A site that mixes charged side chains with exposed nonpolar ones asks a binder to cover the greasy patches without burying a charge that has no partner. The site here, on IMP dehydrogenase from Gammaproteobacteria, sets arginines, a lysine and acidic residues beside a tyrosine, an isoleucine and methionines. The binder is an antibody Fv.

Target sequence, possibly a single domain of the enzyme: MDLLKVADYMNRYPVTFSAEMPVEMAVDRLIRGRQTGGPVIDEQKKIIGFISEQDCLQRMLMSTYHDQQAARVADVMNTEVLTVKSYDGIIDLAQTMLRAKPKLYPVVDDDGHLLGIITRSDVLGAIDKELHSHYGKVG

Starting heavy and light chains: VH: QITLKESGPTLVKPTQTLTLTCTFSGFSVSSSGIDISWIRQPPGKALEWLASINEDDDKRYNPSLKSRLTVTKDTSKNQVVLTMTNMDPVDTATYYCARSTNFLFLYWGQGTLVTVSS VL: DIQMTQSPSSLSTSVGDRVTITCRASQDEYVFVAWYQQKPGKAPKLLIYDQLLLASGVASRFSGSGSGTDFTFTISSLQPEDVATYFCQQMQRPLWTFGQGTKLEIK

In silico complex, binder last:
Amino acid sequence: MDLLKVADYMNRYPVTFSAEMPVEMAVDRLIRGRQTGGPVIDEQKKIIGFISEQDCLQRMLMSTYHDQQAARVADVMNTEVLTVKSYDGIIDLAQTMLRAKPKLYPVVDDDGHLLGIITRSDVLGAIDKELHSHYGKVG
Amino acid sequence: QITLKESGPTLVKPTQTLTLTCTFSGFSVSSSGIDISWIRQPPGKALEWLASINEDDDKRYNPSLKSRLTVTKDTSKNQVVLTMTNMDPVDTATYYCARSTNFLFLYWGQGTLVTVSS
Amino acid sequence: DIQMTQSPSSLSTSVGDRVTITCRASQDEYVFVAWYQQKPGKAPKLLIYDQLLLASGVASRFSGSGSGTDFTFTISSLQPEDVATYFCQQMQRPLWTFGQGTKLEIK
């Protein structure tokens, strides 16, 4: 039963990124924000990309070996971004996460504007909370 | 509904130790990605961050005050406690606890004014 | 430590006017900024984060812009309930330092 909605469990204040941001800045934001990746947005809050710790790590290793200038987020981000809607069901998203690679999804409105992010851990927490509310109220 | 409330003495004498308790509801300090922070505001002056504690019991302190500050948590009571030693009149301020996510202070207590005087 | 310098320190304008407040970071680094509203006797309220994103439930007359070290907060049409002190916070480095504030009043 898909009564659990993304809107009720998503992070409404994620760390975000801009295309022109230096990668070293993005790394710092990911680490301090404890986010393994995050949405890249334009001035209208529309999703234009996604950057991950893995993308940043790969670029940093390349720069170390070649003494390269600092890259921008646009140089390393993924431009094909899988998103979800705030009204989507948590159970459907959990099933998608079992099949698909992304561990974190931007949550967008119908116009593509960022509303938040939702992670595998958020989904697990939602399911765990629902199970404890029905099964183990004493504990 | 997420709430935070500061409690503790409102008057402290110079050299004494201040202990403030932040009691919160609507969330757990054990929740991932959530910090509880202490921030103070002297009358008419800027806010100053003091300390933070996260779900993993990682603690961060303002370096200029680190030797005087201790922050701890009691997960079972939904409480975070700040201790500040050797209080001085310059430490007179409104003390806030706040919940932060990603360096944003979204939820604040109402604050408690602590006056340090003889 | 990154110091945040706000301008002006106080401002008096009329209802319906456009209000602009600026914040400058002391170092040549790419800085992220939040903006808060604080009414007398109350805790701060977050309005803007990551220099341009509105917090949930915040009126669209509030906006933010800027990059690098120079940031602007704007109220497009001042309302009576907007009388408050406004301040920025840098989000880039520990010691999440705050600007000294701008007191906004209505003539």

All structures and changes in binding described here are computational predictions, not experimental observations. Numbering runs sequentially along each chain, and binder residues are marked heavy or light.

The first variant, light L53K, is expected to reduce affinity sharply relative to the start. The leucine, in CDR-L2, lies against target T16, I41 and K45, whereas the lysine variant has no reliable binding pose. Replacing a nonpolar contact with a positive charge beside target K45 is a likely cause.

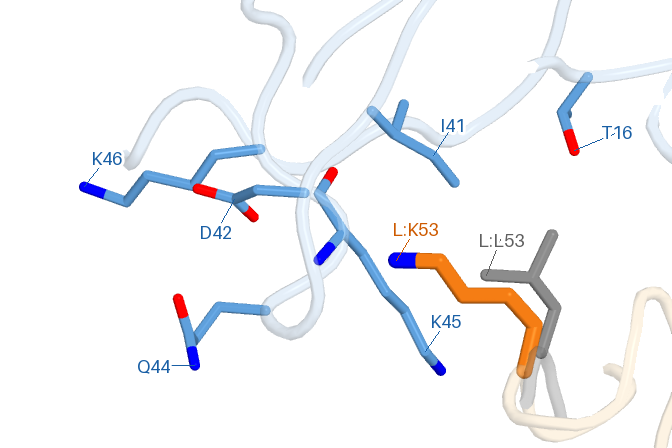
Light L53K laid onto the earlier pose near target T16, I41 and K45, with the old side chain gray, the new one orange and target residues blue. Each close-up shows one of several predicted models, with close polar atoms joined by dashes; the text goes by what most predictions agree on, which may be fewer bonds.

Light D50Y is also expected to reduce affinity greatly. This CDR-L2 aspartate forms a salt bridge with target R29 and hydrogen bonds to target T16, including its backbone. With tyrosine the complex cannot be placed confidently, plausibly because a bulky neutral ring cannot replace the carboxylate in that network.

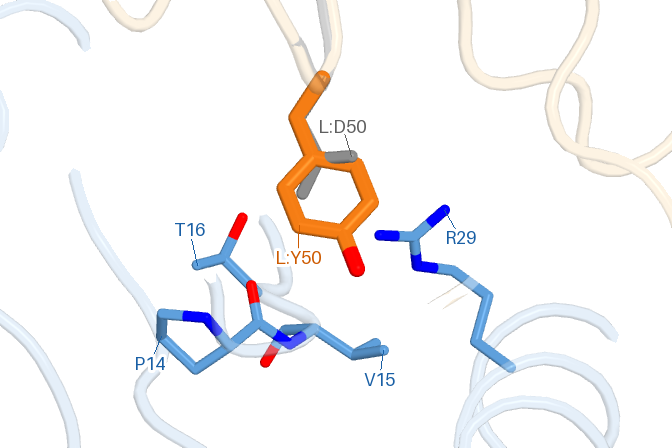
Light D50Y laid onto the earlier pose, with target P14, V15, T16 and R29.

Together, heavy N102S and light Y49M are expected to reduce affinity. Heavy N102 in CDR-H3 has no steady target contact at this stage, while the framework residue light Y49 rests on target Y13. The variant's pose is uncertain, and neither mutation can be blamed alone.

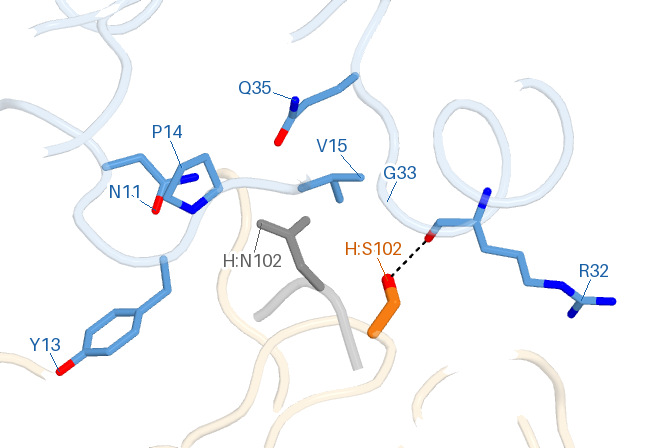
Heavy N102S among target N11, Y13, V15, R32 and G33.

Light Q92H, in CDR-L3, is expected to leave affinity about unchanged. Histidine lies against target M25 just as glutamine does. Elsewhere, heavy D56 gains a salt bridge to target R34 and heavy F103 loses touch with target G33, changes that may offset each other. The glutamine stays.

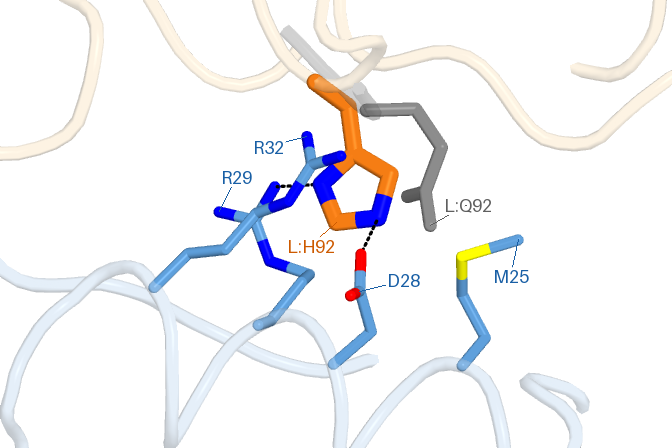
Light Q92H beside target M25, D28, R29 and R32.

In CDR-H2, heavy N54D is expected to reduce affinity. The asparagine sits against target R34, so an acid might seem a natural partner, yet the variant has no dependable pose. One possibility is that another carboxylate crowds heavy D35 and E55, which already pair with that arginine. The start remains the best design so far.

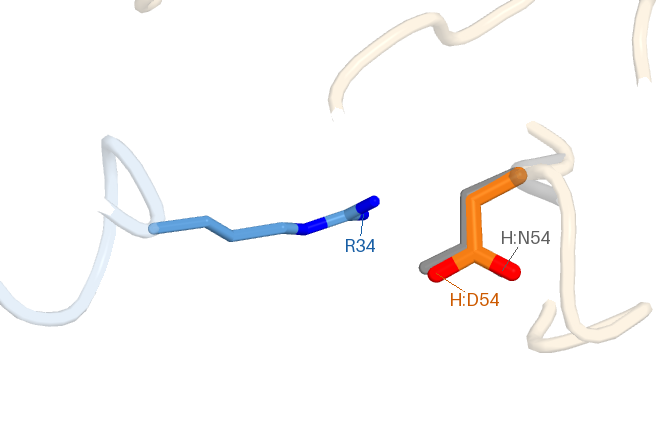
Heavy N54D laid onto the earlier pose beside target R34.

Light L53F is expected to enhance affinity. Phenylalanine keeps the contacts with target I41 and K45 but gives up target T16. Light Y49 gains a hydrogen bond to target K45, and heavy F103 leaves target G33. The broader ring may cover the isoleucine and the lysine's hydrocarbon stem better than leucine does. This variant becomes the best design so far.

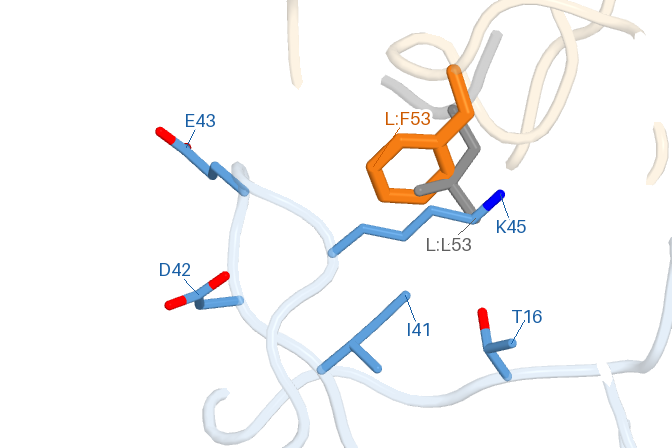
Light L53F with target T16, I41, E43 and K45.

At the same position, light F53R is expected to reduce affinity steeply. Once the ring on target I41 and K45 is gone, no convincing pose emerges. Arginine thus echoes lysine, suggesting that this patch prefers a nonpolar partner to a cation despite the target's nearby acids. Phenylalanine is retained.

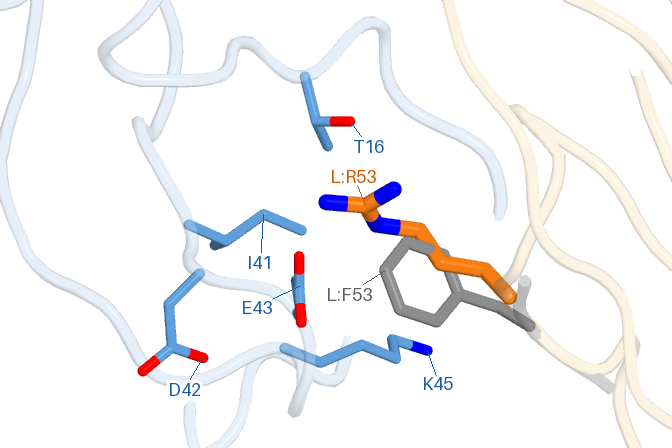
Light F53R near target I41, D42, E43 and K45.

The framework mutation light Y49N is expected to reduce affinity. Asparagine still touches target Y13 but loses the hydrogen bond to target K45. New contacts, from light L52 to target K45 and from light F53 to target L114, do not make up the difference. A small polar amide probably covers the target's tyrosine ring poorly.

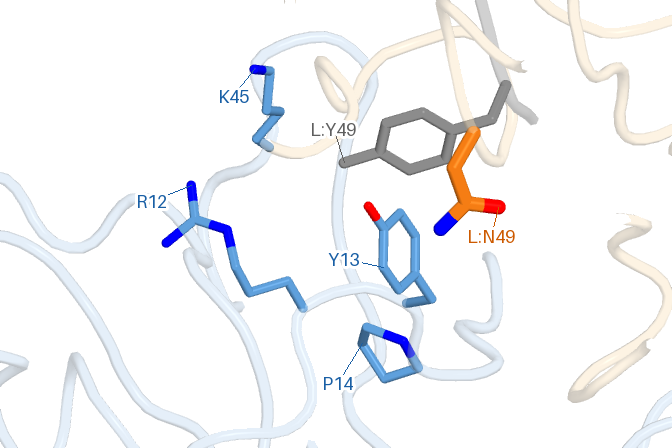
Light Y49N with target R12, Y13, P14 and K45.

Combining heavy L106A with light Y49I is expected to enhance affinity. Both smaller side chains still meet target Y13, although the hydrogen bond from light 49 to target K45 disappears. Contacts shift along CDR-H3: heavy N102 trades a hydrogen bond to the target Y13 backbone for packing against target R32 and G33, and heavy F103 leaves target R32. Heavy E55 also settles against target R34.

Less bulk around the target tyrosine may let the loop seat better, but the credit cannot be divided. Both mutations are carried forward.

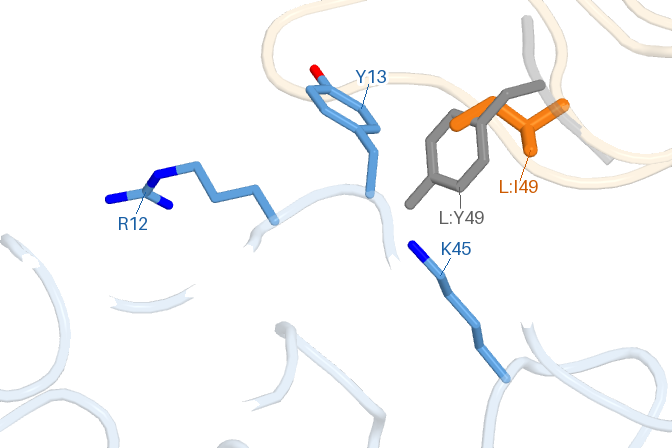
Light Y49I with target R12, Y13 and K45.

Against this new best design so far, heavy G33D is expected to reduce affinity strongly. The CDR-H1 glycine only grazes target G33 and R34, and the aspartate variant has no well-defined pose. Such slight contacts explain little, though there may be no room for a side chain, or the loop may need glycine's backbone freedom.

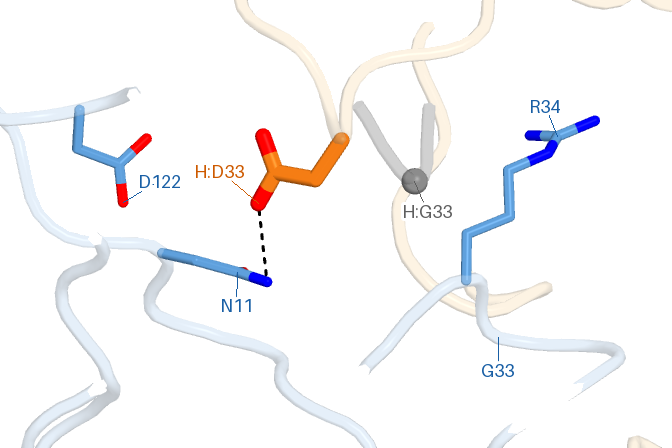
Heavy G33D near target N11, G33, R34 and D122.

Light S56G, in CDR-L2, is expected to reduce affinity by a wide margin. Serine takes part in a backbone hydrogen bond with target Y13, whereas glycine hardly reaches that residue. Heavy E55 also loses its packing against target R34. Glycine may loosen the loop, which would show how even a backbone bond can depend on the side chain.

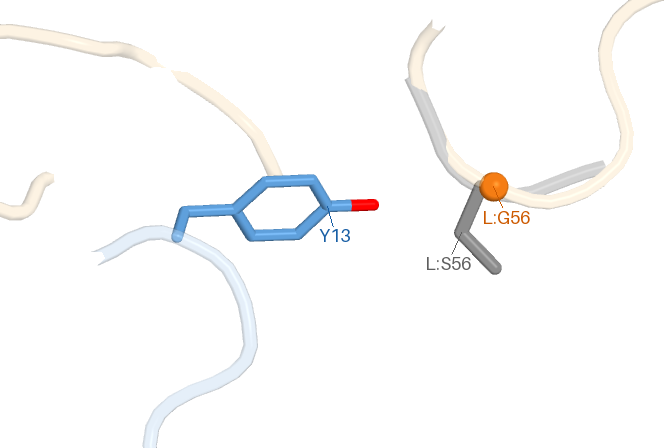
Light S56G beside target Y13.

The pair heavy R60E and light F32L is expected to reduce affinity. In CDR-H2, the glutamate makes a salt bridge to target R32 where the arginine had no steady contact. In CDR-L1, leucine keeps target M25 and R29 but misses M21, which phenylalanine reaches. Light Q92 also loses a backbone hydrogen bond to target R32. These losses seem to outweigh the new charge pair, and neither mutation is kept.

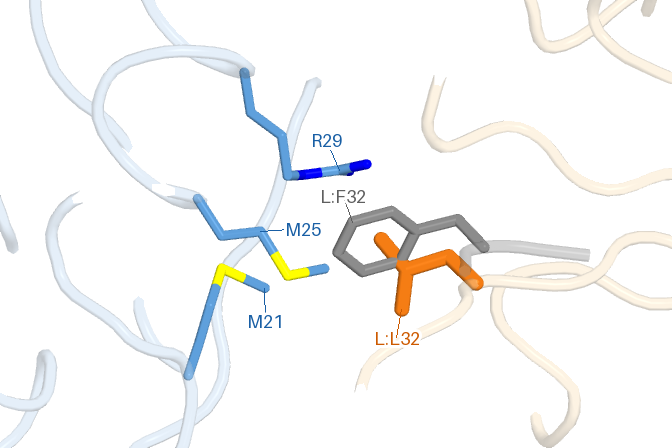
Light F32L with target M21, M25 and R29.

Heavy N54W with light L52I is expected to enhance affinity. Tryptophan lies against target R34, which the asparagine by now only brushes, while isoleucine preserves leucine's contact with target E43. Heavy D58 takes over from heavy E55 in packing and pairing with target R34, and heavy T101 gains a hydrogen bond to target N11.

An indole suits arginine's flat, cationic end, which may explain the gain, although the tryptophan is not tested alone. Both mutations join the best design so far.

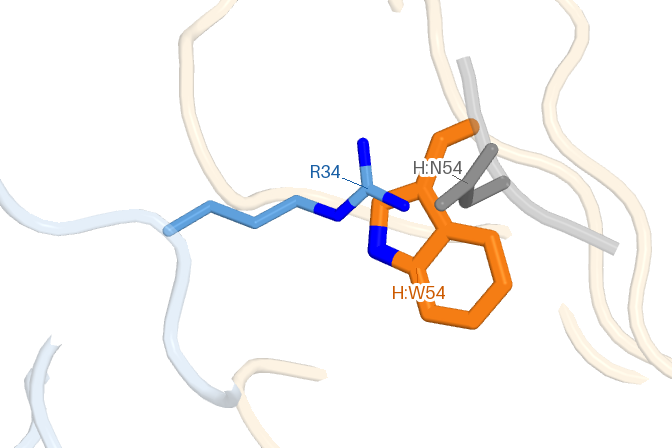
Heavy N54W beside target R34.

Heavy N102T together with light W96E is expected to reduce affinity severely. Threonine retains asparagine's contacts with target V15, R32 and G33, and the CDR-L3 glutamate forms a salt bridge to target R32, which tryptophan scarcely touches. The contacts do not explain the result. Removing a large ring near the junction of the heavy and light chains might unsettle the loops.

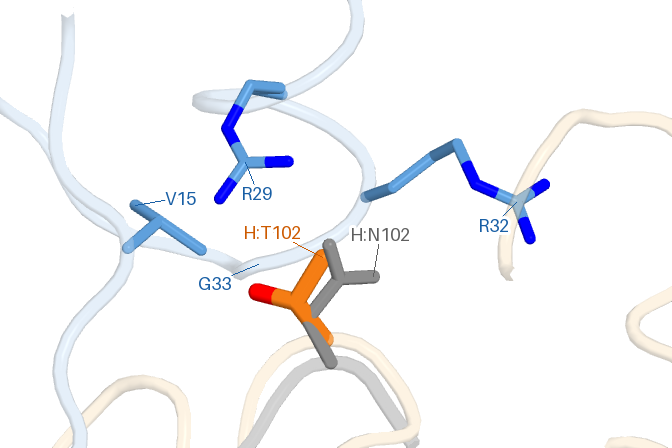
Heavy N102T with target V15, R29, R32 and G33.

On its own, light F32M is expected to reduce affinity greatly. Like leucine, methionine holds target M25 and R29 but loses M21. Light A55 also slips off target Y13, and gains from light D50 to target T16 and from light Q92 to target M25 do not compensate. A rigid ring appears better able to span this patch.

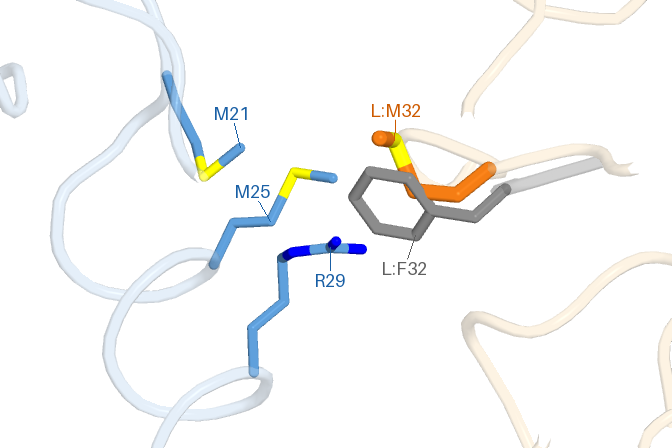
Light F32M with target M21, M25 and R29.

In CDR-H3, heavy T101Y is expected to reduce affinity sharply. The hydrogen bond to target N11 gives way to simple packing. Light W96 gains contact with target R32, but light A55 and S56 both lose their hold on target Y13, suggesting that the large ring shifts the binder on the site.

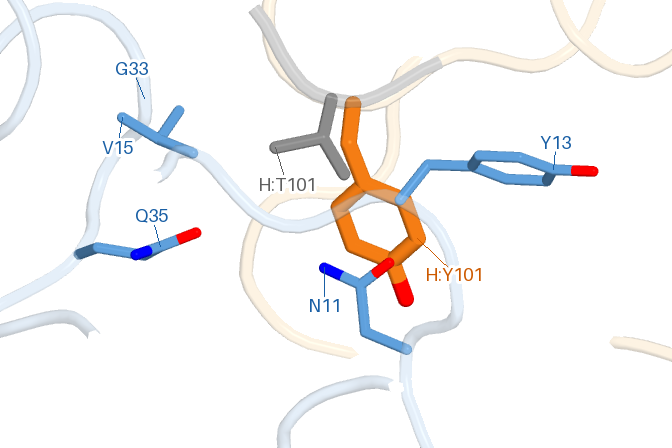
Heavy T101Y among target N11, Y13, V15, G33 and Q35.

Heavy L104D, in the same loop, is expected to reduce affinity drastically. Leucine rests against target Y13, and with aspartate the binder finds no reliable pose. Stripping water from a carboxylate to set it beside an aromatic ring is probably too costly, and the leucine stays.

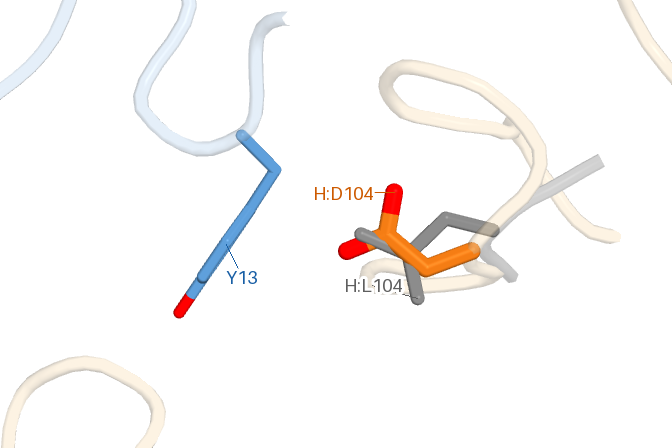
Heavy L104D laid onto the earlier pose beside target Y13.

The best design overall carries heavy N54W and L106A with light Y49I, L52I and L53F. Its interface is predicted with confidence, and together these mutations are expected to enhance affinity greatly over the start.

Final sequences: VH: QITLKESGPTLVKPTQTLTLTCTFSGFSVSSSGIDISWIRQPPGKALEWLASIWEDDDKRYNPSLKSRLTVTKDTSKNQVVLTMTNMDPVDTATYYCARSTNFLFAYWGQGTLVTVSS VL: DIQMTQSPSSLSTSVGDRVTITCRASQDEYVFVAWYQQKPGKAPKLLIIDQIFLASGVASRFSGSGSGTDFTFTISSLQPEDVATYFCQQMQRPLWTFGQGTKLEIK

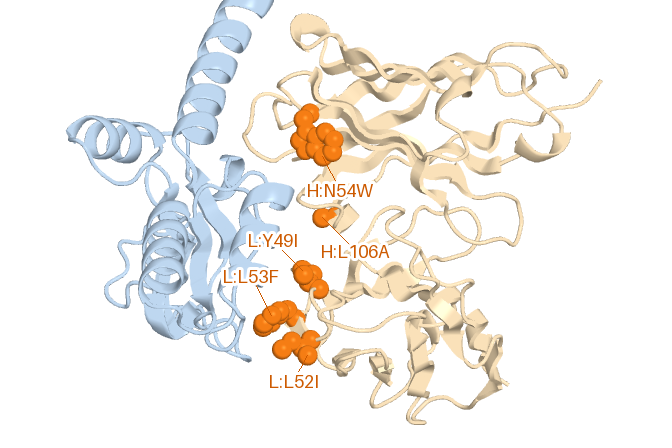
The whole final complex, with the target pale blue, the binder pale orange and side chains that differ from the start as orange spheres.

The predictions favor a nonpolar enclosure for target Y13, built from heavy L104, A106 and Y107 and light L46, I49 and A55, with a backbone hydrogen bond from light S56. Bigger is not always better there, since the smaller pair at heavy 106 and light 49 is preferred. Elsewhere they favor aromatic rings: light F53 on target I41, E43 and K45, light F32 across target M21, M25 and R29, and heavy W54, supported only jointly with light I52, on target R34. Polar contacts complete the modelled interface, with light D50 pairing with target R29, heavy D56 and D58 with target R34, and the compact heavy T101 bonding to target N11.

The predictions disfavor positive charge at light 53, aliphatic replacements at light 32, a small amide at light 49, glycine at light 56, and tyrosine at light 50 or heavy 101. They also caution against adding acids merely because the target is rich in arginine. Aspartate at heavy 33, 54 or 104 is expected to reduce affinity, as are the paired changes that put glutamate at heavy 60 or light 96, even though each of those glutamates forms a salt bridge.